# Side-chain requirements of a minibinder against a DUF2577 domain-containing protein

The starting design is a 65-residue helical minibinder that rests its second and third helices against a DUF2577 domain-containing protein.

Target: MANNTPEESTSIKGLFQGLIPDACGVIQGTVTSVSPLSILVVNDEKLTLNASILIVPKHLTDYTATVDIVQGKGSVNSKTATDGGHTHKYNGNTENGGEPDHNHGYKGTTEETKHSHSLASFNIYKATMTVYNALKVGEKVHLLSFDNGKKYYVLDRVV

Starting binder: SFSFLLKDENMKAIIILFRELVKSAKKKGKSLDKAKRLFRIVLDESGYDPSDKTFEELFDYIANN

A model of the two together, with the target as the first chain:
């Protein structure tokens, strides 16, 4: 099912491409505002699409997902921050010795050492990931025009 | 439910879109399988999670109207 073409036959783009040429117009717009969303249609200087006629897919918003992060083979070039410096206080007494018999108190603090730890391997299951992927002013998008130009579906960013 | 979803304005817009896509597929003599798969994806991307029964009712409504 997923291998009809090497170019992502199961993607949203691929499914639309199989349907679009005869059903709906594909146009380009530029994001002019994001709260509320407003998109200016390219080559139509006065056509601004407001949020009420736009359908925006979740993946073009800031969204959350539940993910498993499973580090197997590969390069993880990460360390804890260089911090967590610590010292050890020590105190005690020498064993008794000498004549007369006596001991000596001692105490001090070890020299501070800061360190970091390399992450060897970690797994995080069912973590909440936030994907900051909302549209920004100045970005260009492809839009699918439908309902005689009254409504638009935002397909994706123009790459 | 099916009847409540048909009153939702965002769902109405999605239904209009898919009627146009289905009409185009039928005119070309193409299977509706791709449109149906895409409909489920678009519903998910729009925040809907209908039961399988409701999904089939919605798509039948699109394909037969």
């Amino acid at each position: 099912m997923a291998n009809n073409t090497p170019e992502e036959s199961t993607s949203i783009k691929g499914l639309f491409q199989g349907l679009i040429p005869d059903a709906c117009g594909v146009i380009q717009g530029t994001v002019t505002s994001v709260s509320p969303l407003s998109i200016l249609v390219v080559n139509d200087e006065k056509l601004t699409l407001n949020a009420s006629i736009l359908i925006v897919p979740k993946h073009l918003t800031d969204y959350t997902a539940t993910v498993d992060i499973v580090q197997g083979k590969g390069s993880v070039n990460s360390k804890t921050a260089t911090d967590g410096g610590h010292t050890h206080k020590y105190n005690g007494n020498t064993e008794n010795g000498g004549e007369p018999d006596h001991n000596h108190g001692y105490k001090g603090t070890t020299e501070e050492t800061k360190h970091s730890h390399s992450l060897a391997s970690f797994n995080i299951y069912k973590a909440t990931m936030t994907v900051y992927n909302a549209l920004k002013v100045g970005e260009k998008v492809h839009l699918l025009s439908f309902d005689n130009g009254k409504k638009y579906y935002v397909l994706d960013r123009v790459v | 439910s099916f009847s409540f979803l048909l009153k939702d304005e965002n769902m109405k817009a999605i239904i209009i879109l898919f009627r146009e896509l289905v009409k185009s597929a039928k005119k070309k003599g193409k299977s509706l399988d791709k449109a149906k798969r895409l409909f489920r994806i678009v519903l998910d991307e729009s925040g809907y999670d209908p039961s399988d029964k409701t999904f089939e009712e919605l798509f039948d409504y699109i394909a037969n109207n």

On binder helix 2, A13 meets target K151, while I16, L17 and E20 gather around target F146 and its neighbours. On helix 3, V42 lies against target Y153, and E45 reaches the target loop formed by P57, K58 and H59.

All structures and binding changes described here are computed by a model, not measured. Each round mutates the incumbent, the best design so far, and is compared with it. Mutations always refer to the binder.

## The two contact helices

Round 1 combines A25M+E45A. A25 has no lasting contact with the target, whereas E45 leans on target P57 and hydrogen-bonds to K58 and H59. The variant comes out far behind in the prediction and cannot be placed reliably. Alanine lacks the carboxylate that can accept hydrogen bonds from this loop, a plausible cause, although A25M may contribute.

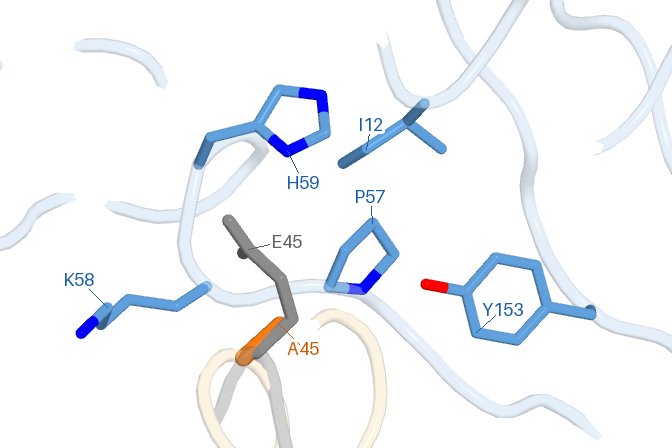
E45A overlaid on the earlier pose near target P57, K58 and H59, with the old side chain gray, the new one orange and target residues blue. In every panel, a dashed line is a polar contact in that particular model; the text counts only contacts that most of the models share.

Round 2 introduces A13S+L21I on helix 2, where A13 rests against target K151 and L21 only grazes target L19 and C24. The modelled interaction gets stronger, and this design becomes the incumbent. S13 adds a hydrogen bond to K151 and contact with target I55, while I21 settles against target P21. Elsewhere, binder L38 gains target L19 and V42 gains target F16, though E20 slips off F146. A small hydroxyl beside a lysine and closer nonpolar packing could both help, and their shares cannot be separated.

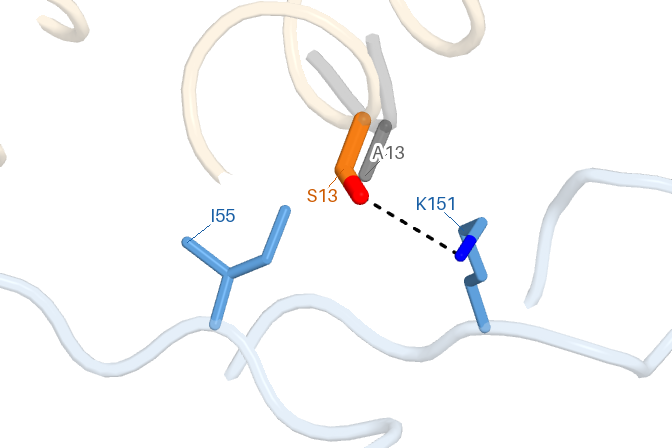
A13S beside target I55 and K151.

In round 3, I16R+E45S replaces the isoleucine lying against target F146 and D147 and the glutamate bonded to the K58–H59 loop. The predicted effect is strongly negative, with no dependable pose. Arginine brings charge to an aromatic contact, and serine is probably too short to reproduce the glutamate's bonds.

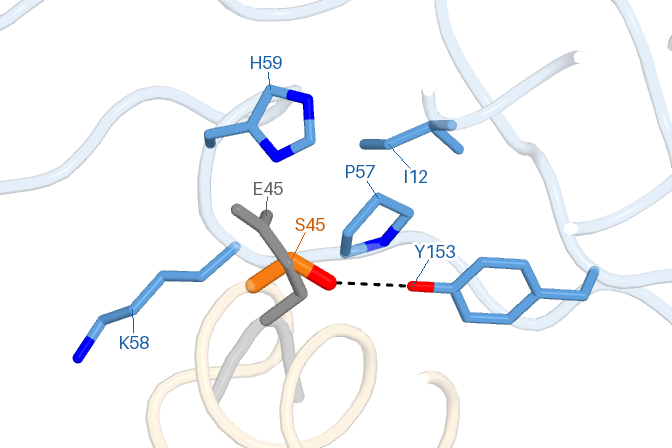
E45S with target P57, K58 and H59.

Round 4 makes I21K+L38V. I21 contacts target P21, and L38 sits among L15, F16 and L19 on a target helix. The variant scores far below the incumbent, and its position on the target is uncertain. A charge at one nonpolar contact and a shorter, β-branched residue at the other could each disrupt packing.

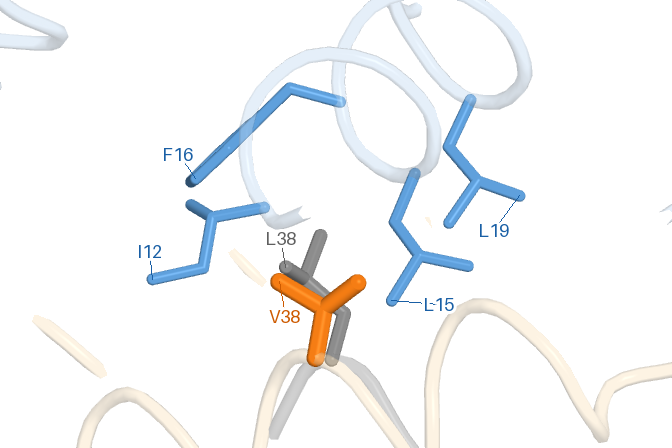
L38V overlaid on the earlier pose, facing target L15, F16 and L19.

## Target loops and the neighbouring helix

Round 5 tests S24R+K28P, where S24 touches target P21 and K28 forms a salt bridge with target D22. The modelled interaction gets weaker. R24 reaches target I20, P28 has no persistent partner, and binder I21 moves from P21 to target F16. The lost salt bridge is a likely cost, as is proline's tendency to disturb a helix, but the arginine may also matter.

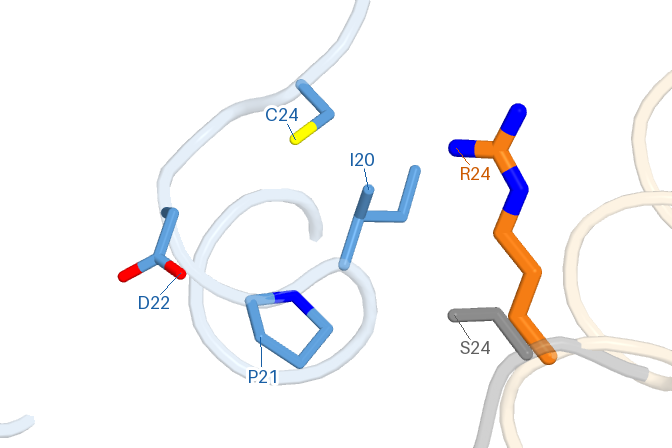
S24R near target I20, P21 and D22.

Round 6 applies I41V+E45F to helix 3, changing a contact with target I12 along with the glutamate at the P57–H59 loop. The predicted effect is large and negative. V41 shifts to target L15, and F45 lies against target I12 and H59. The backbone-to-backbone hydrogen bond with K58 survives, but the other hydrogen bonds to the loop vanish, suggesting that nonpolar bulk cannot substitute for them.

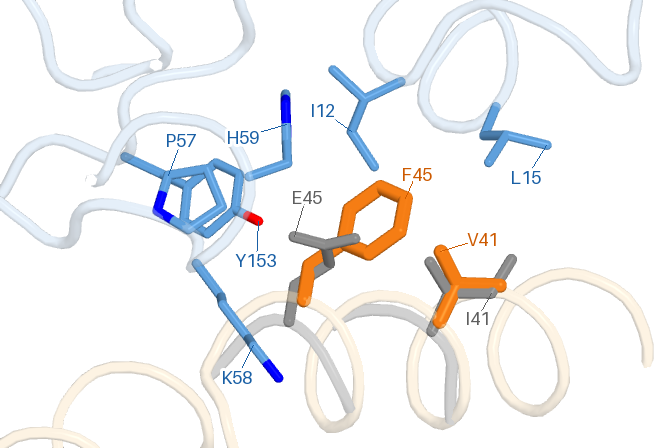
E45F and I41V with target I12, L15, K58 and H59.

The mutations of round 7 are L17G+L38M. L17 touches target F146 and Y153, and L38 covers target L15, F16 and L19. This pair falls far behind in the prediction and yields no trustworthy placement. Glycine removes the side chain from the aromatic patch and favors helices poorly, so it is the more obvious suspect, though methionine is not tested alone.

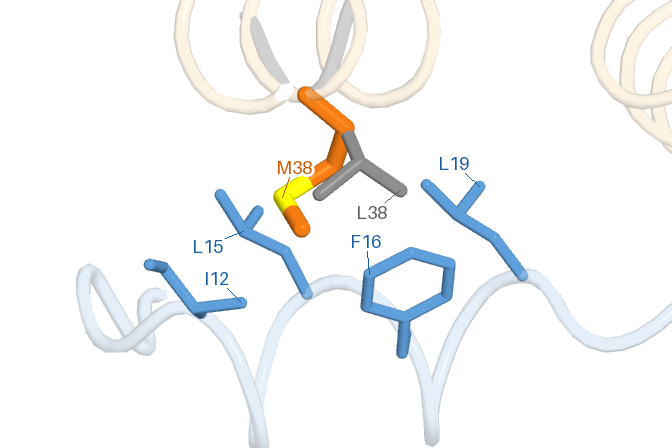
L38M overlaid on the earlier pose beside target L15, F16 and L19.

Round 8 returns to the same leucine with R37K+L38A. Its neighbour R37 only brushes target E8, T10 and L15. The variant scores below the incumbent. K37 keeps a faint contact with L15, and A38 retains L15 but loses F16 and L19, while binder I41 picks up L15. Alanine appears too small to cover this hydrophobic surface. Since a pose survives even so, the mutations paired with L38V and L38M probably contribute to those larger losses.

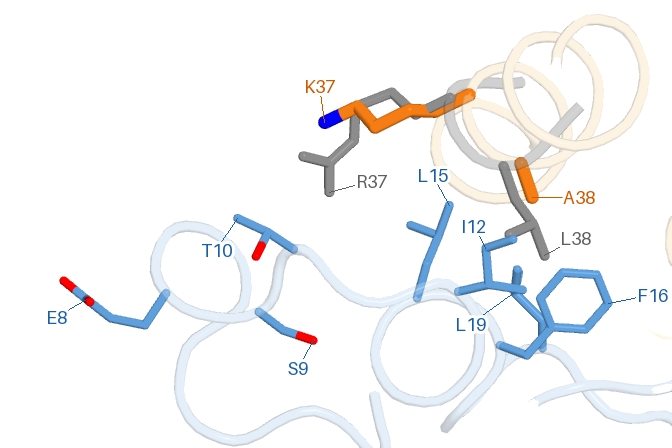
L38A and R37K along the target segment from E8 to L19.

## Around target F146 and D147

Round 9 pairs I16Y+L17I, altering the residue against target F146 and D147 and the one between F146 and Y153. The modelled interaction gets much weaker, and no convincing pose emerges. Tyrosine is bulkier, and isoleucine branches closer to the backbone than leucine, so this patch may depend on shape as well as hydrophobicity.

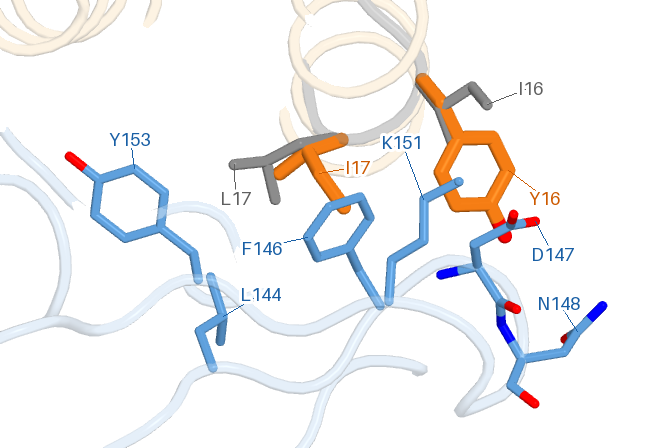
L17I and I16Y overlaid on the earlier pose near target F146, D147 and Y153.

Round 10 brings in E20Y+A35N. E20 touches target C24 and hydrogen-bonds to the backbone of D147, despite lying near that residue's negative charge; A35 skims target L19. The design comes out well behind in the prediction, without a reliable binding geometry. The backbone bond may be worth more than the repulsion costs, although a polar asparagine beside L19 could also hurt.

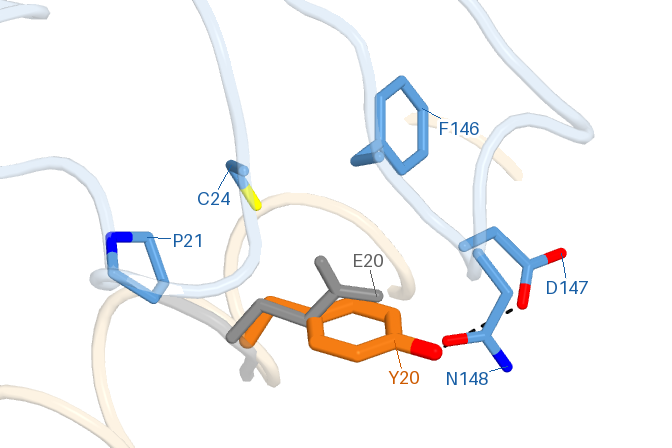
E20Y with target C24, F146 and D147.

In round 11, E20L+E45I exchanges the glutamates that bond to target D147 and the K58–H59 loop for hydrophobic residues. The predicted effect is sharply negative. The binder adopts another pose, in which L20 has no stable partner and I45 meets target V26, H142 and L155. The glutamates' directional bonds may therefore help specify where the binder sits.

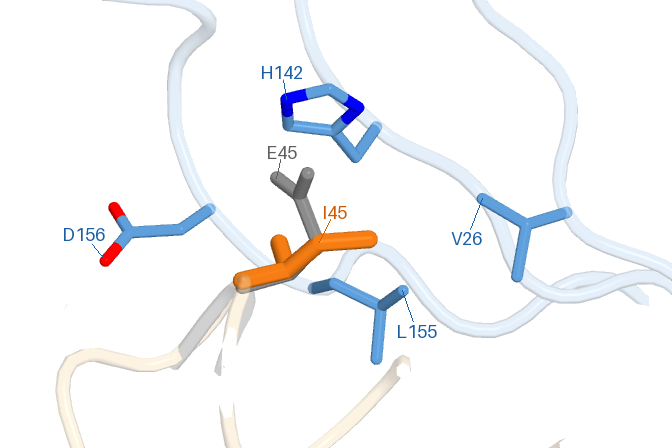
E45I with the two binders superimposed, near target V26, H142 and L155.

Round 12 makes L17K+E20F, again changing the leucine on target F146 and Y153 and the glutamate bonded to D147. It scores far below the incumbent, and the model cannot settle on a pose. Lysine puts charge against aromatic rings, while phenylalanine offers no side-chain hydrogen bond; either could explain the loss.

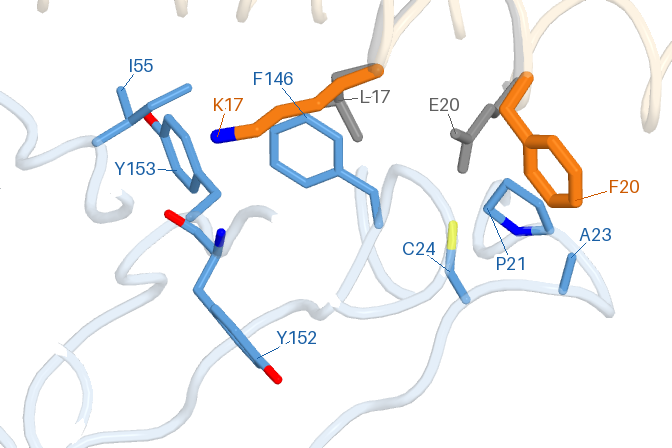
E20F and L17K overlaid on the earlier pose near target C24, F146 and Y153.

Round 13 substitutes two isoleucines with I16P+I21V, the first touching target F146 and D147 and the second target P21. The modelled interaction weakens greatly, leaving the placement in doubt. Proline within helix 2 probably distorts the backbone that presents several contacts, so little can be inferred about the valine.

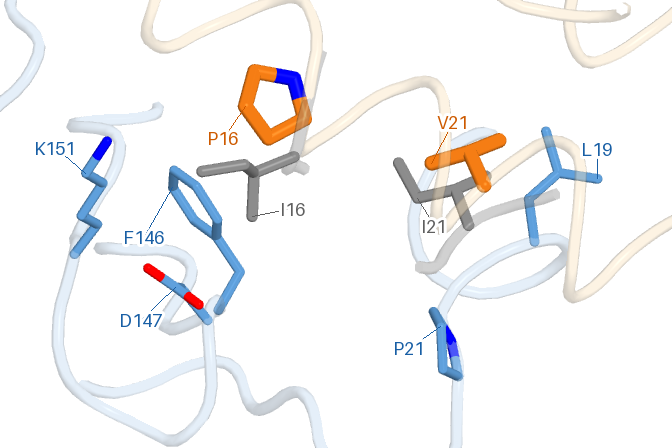
I21V and I16P with target L19, P21, F146 and D147.

## Helix 3 and the margins of the interface

Round 14 places S46N+G47N where helix 3 gives way to a loop. S46 makes only glancing contact with target I55, and G47 has no regular partner. The variant comes out ahead in the prediction and takes over as the incumbent. N46 hydrogen-bonds to target Y153, and N47 lightly touches target K58. The amide's longer reach toward the tyrosine is the likeliest explanation, though neither mutation is isolated.

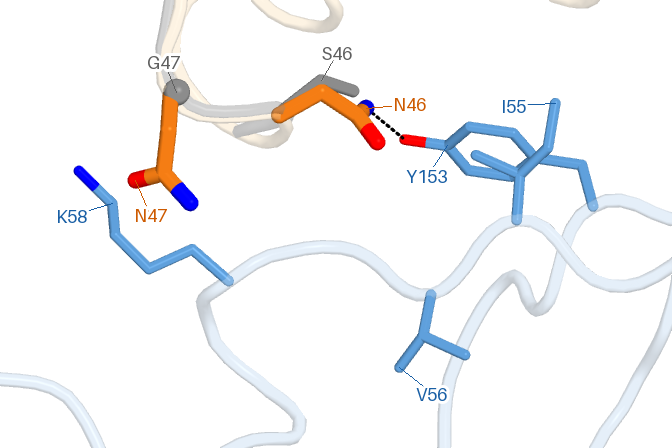
S46N and G47N near target I55, K58 and Y153.

Round 15 tries F2I+I41V. F2, on helix 1, has no sustained target contact, and I41 rests against target I12. The prediction is essentially unchanged, so the incumbent stays. Binder I2 also lacks a partner, and V41 keeps I12. This apparent tolerance of valine points to E45F as the main cause of the loss in round 6.

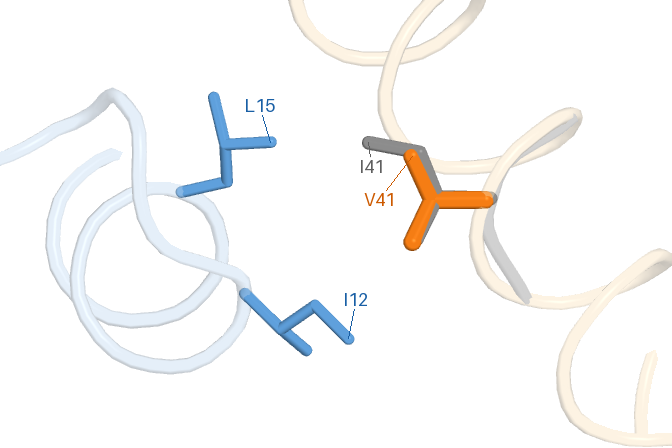
I41V beside target I12 and L15.

Round 16 uses K27R+I41V, coupling the same change at the target I12 contact with one at a lysine that has no consistent partner. It scores level with the incumbent and is not kept. R27 remains unengaged, and V41 now only grazes target I12 and L15, suggesting that snug packing here adds little.

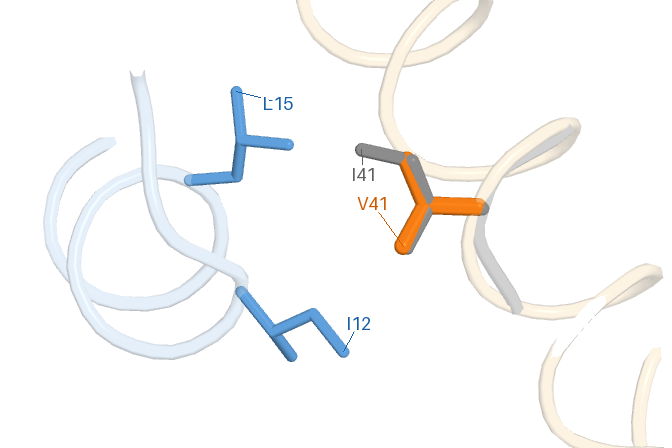
I41V facing target I12 and L15.

Round 17 introduces L38R+I41H at the residues covering target L15, F16 and L19, and target I12, respectively. The predicted effect is heavily negative, and no credible pose is found. Charged and polar groups are presumably costly to bury against this hydrophobic helix face.

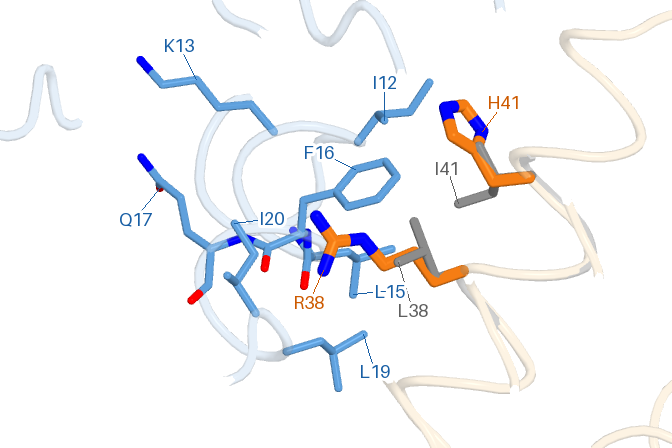
L38R and I41H overlaid on the earlier pose near target I12, L15, F16 and L19.

Round 18 combines N10K+A35P, at residues in slight contact with target I55 and L19, respectively. The modelled interaction holds about steady, and the incumbent remains. K10 still only brushes I55, while P35 sits more firmly against L19 with no evident benefit. Proline may be tolerated because this position lies near the start of helix 3, where it disturbs the backbone less.

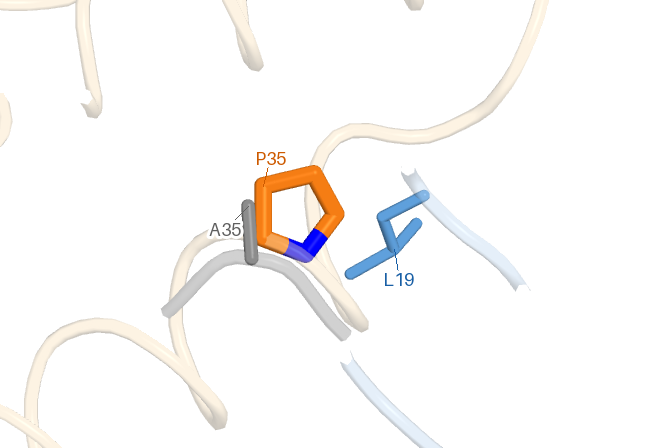
A35P beside target L19.

## What the target asks of a binder

The best design is that of round 14, carrying A13S+L21I+S46N+G47N. It scores above the starting design, and its interface is predicted with confidence.

Final binder: SFSFLLKDENMKSIIILFREIVKSAKKKGKSLDKAKRLFRIVLDENNYDPSDKTFEELFDYIANN

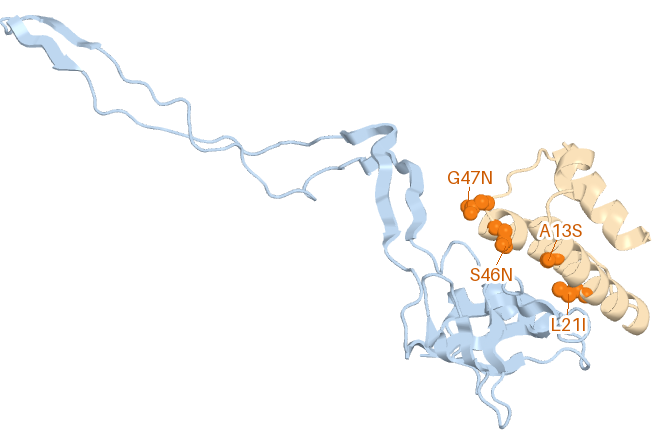
The final complex, with the target pale blue, the binder pale orange and side chains that differ from the start as orange spheres.

Because every round changes two residues, preferences at single positions are inferences. The predictions favor well-fitted aliphatic side chains on two target surfaces. Binder I16 and L17 cover the patch around target F146 and Y153, while binder I21, L38, I41 and V42 engage the target helix bearing I12, L15, F16 and L19. Leucine is the best-supported choice at position 38, whereas position 41 also accepts valine.

Around this packing, the predictions favor specific polar partners: binder E45 for the target K58–H59 loop, E20 for the backbone of target D147, S13 for target K151 and N46 for target Y153. Binder S24 and K28 are also best retained near target P21 and D22. Binder positions 2, 10, 27 and 35 appear more permissive, at least for the substitutions in the level-scoring variants.

The changes to avoid, by these predictions, are shortening E45, making either interface glutamate hydrophobic, placing charge on the nonpolar patches, shrinking or reshaping I16, L17 or L38, and putting glycine or proline within helix 2.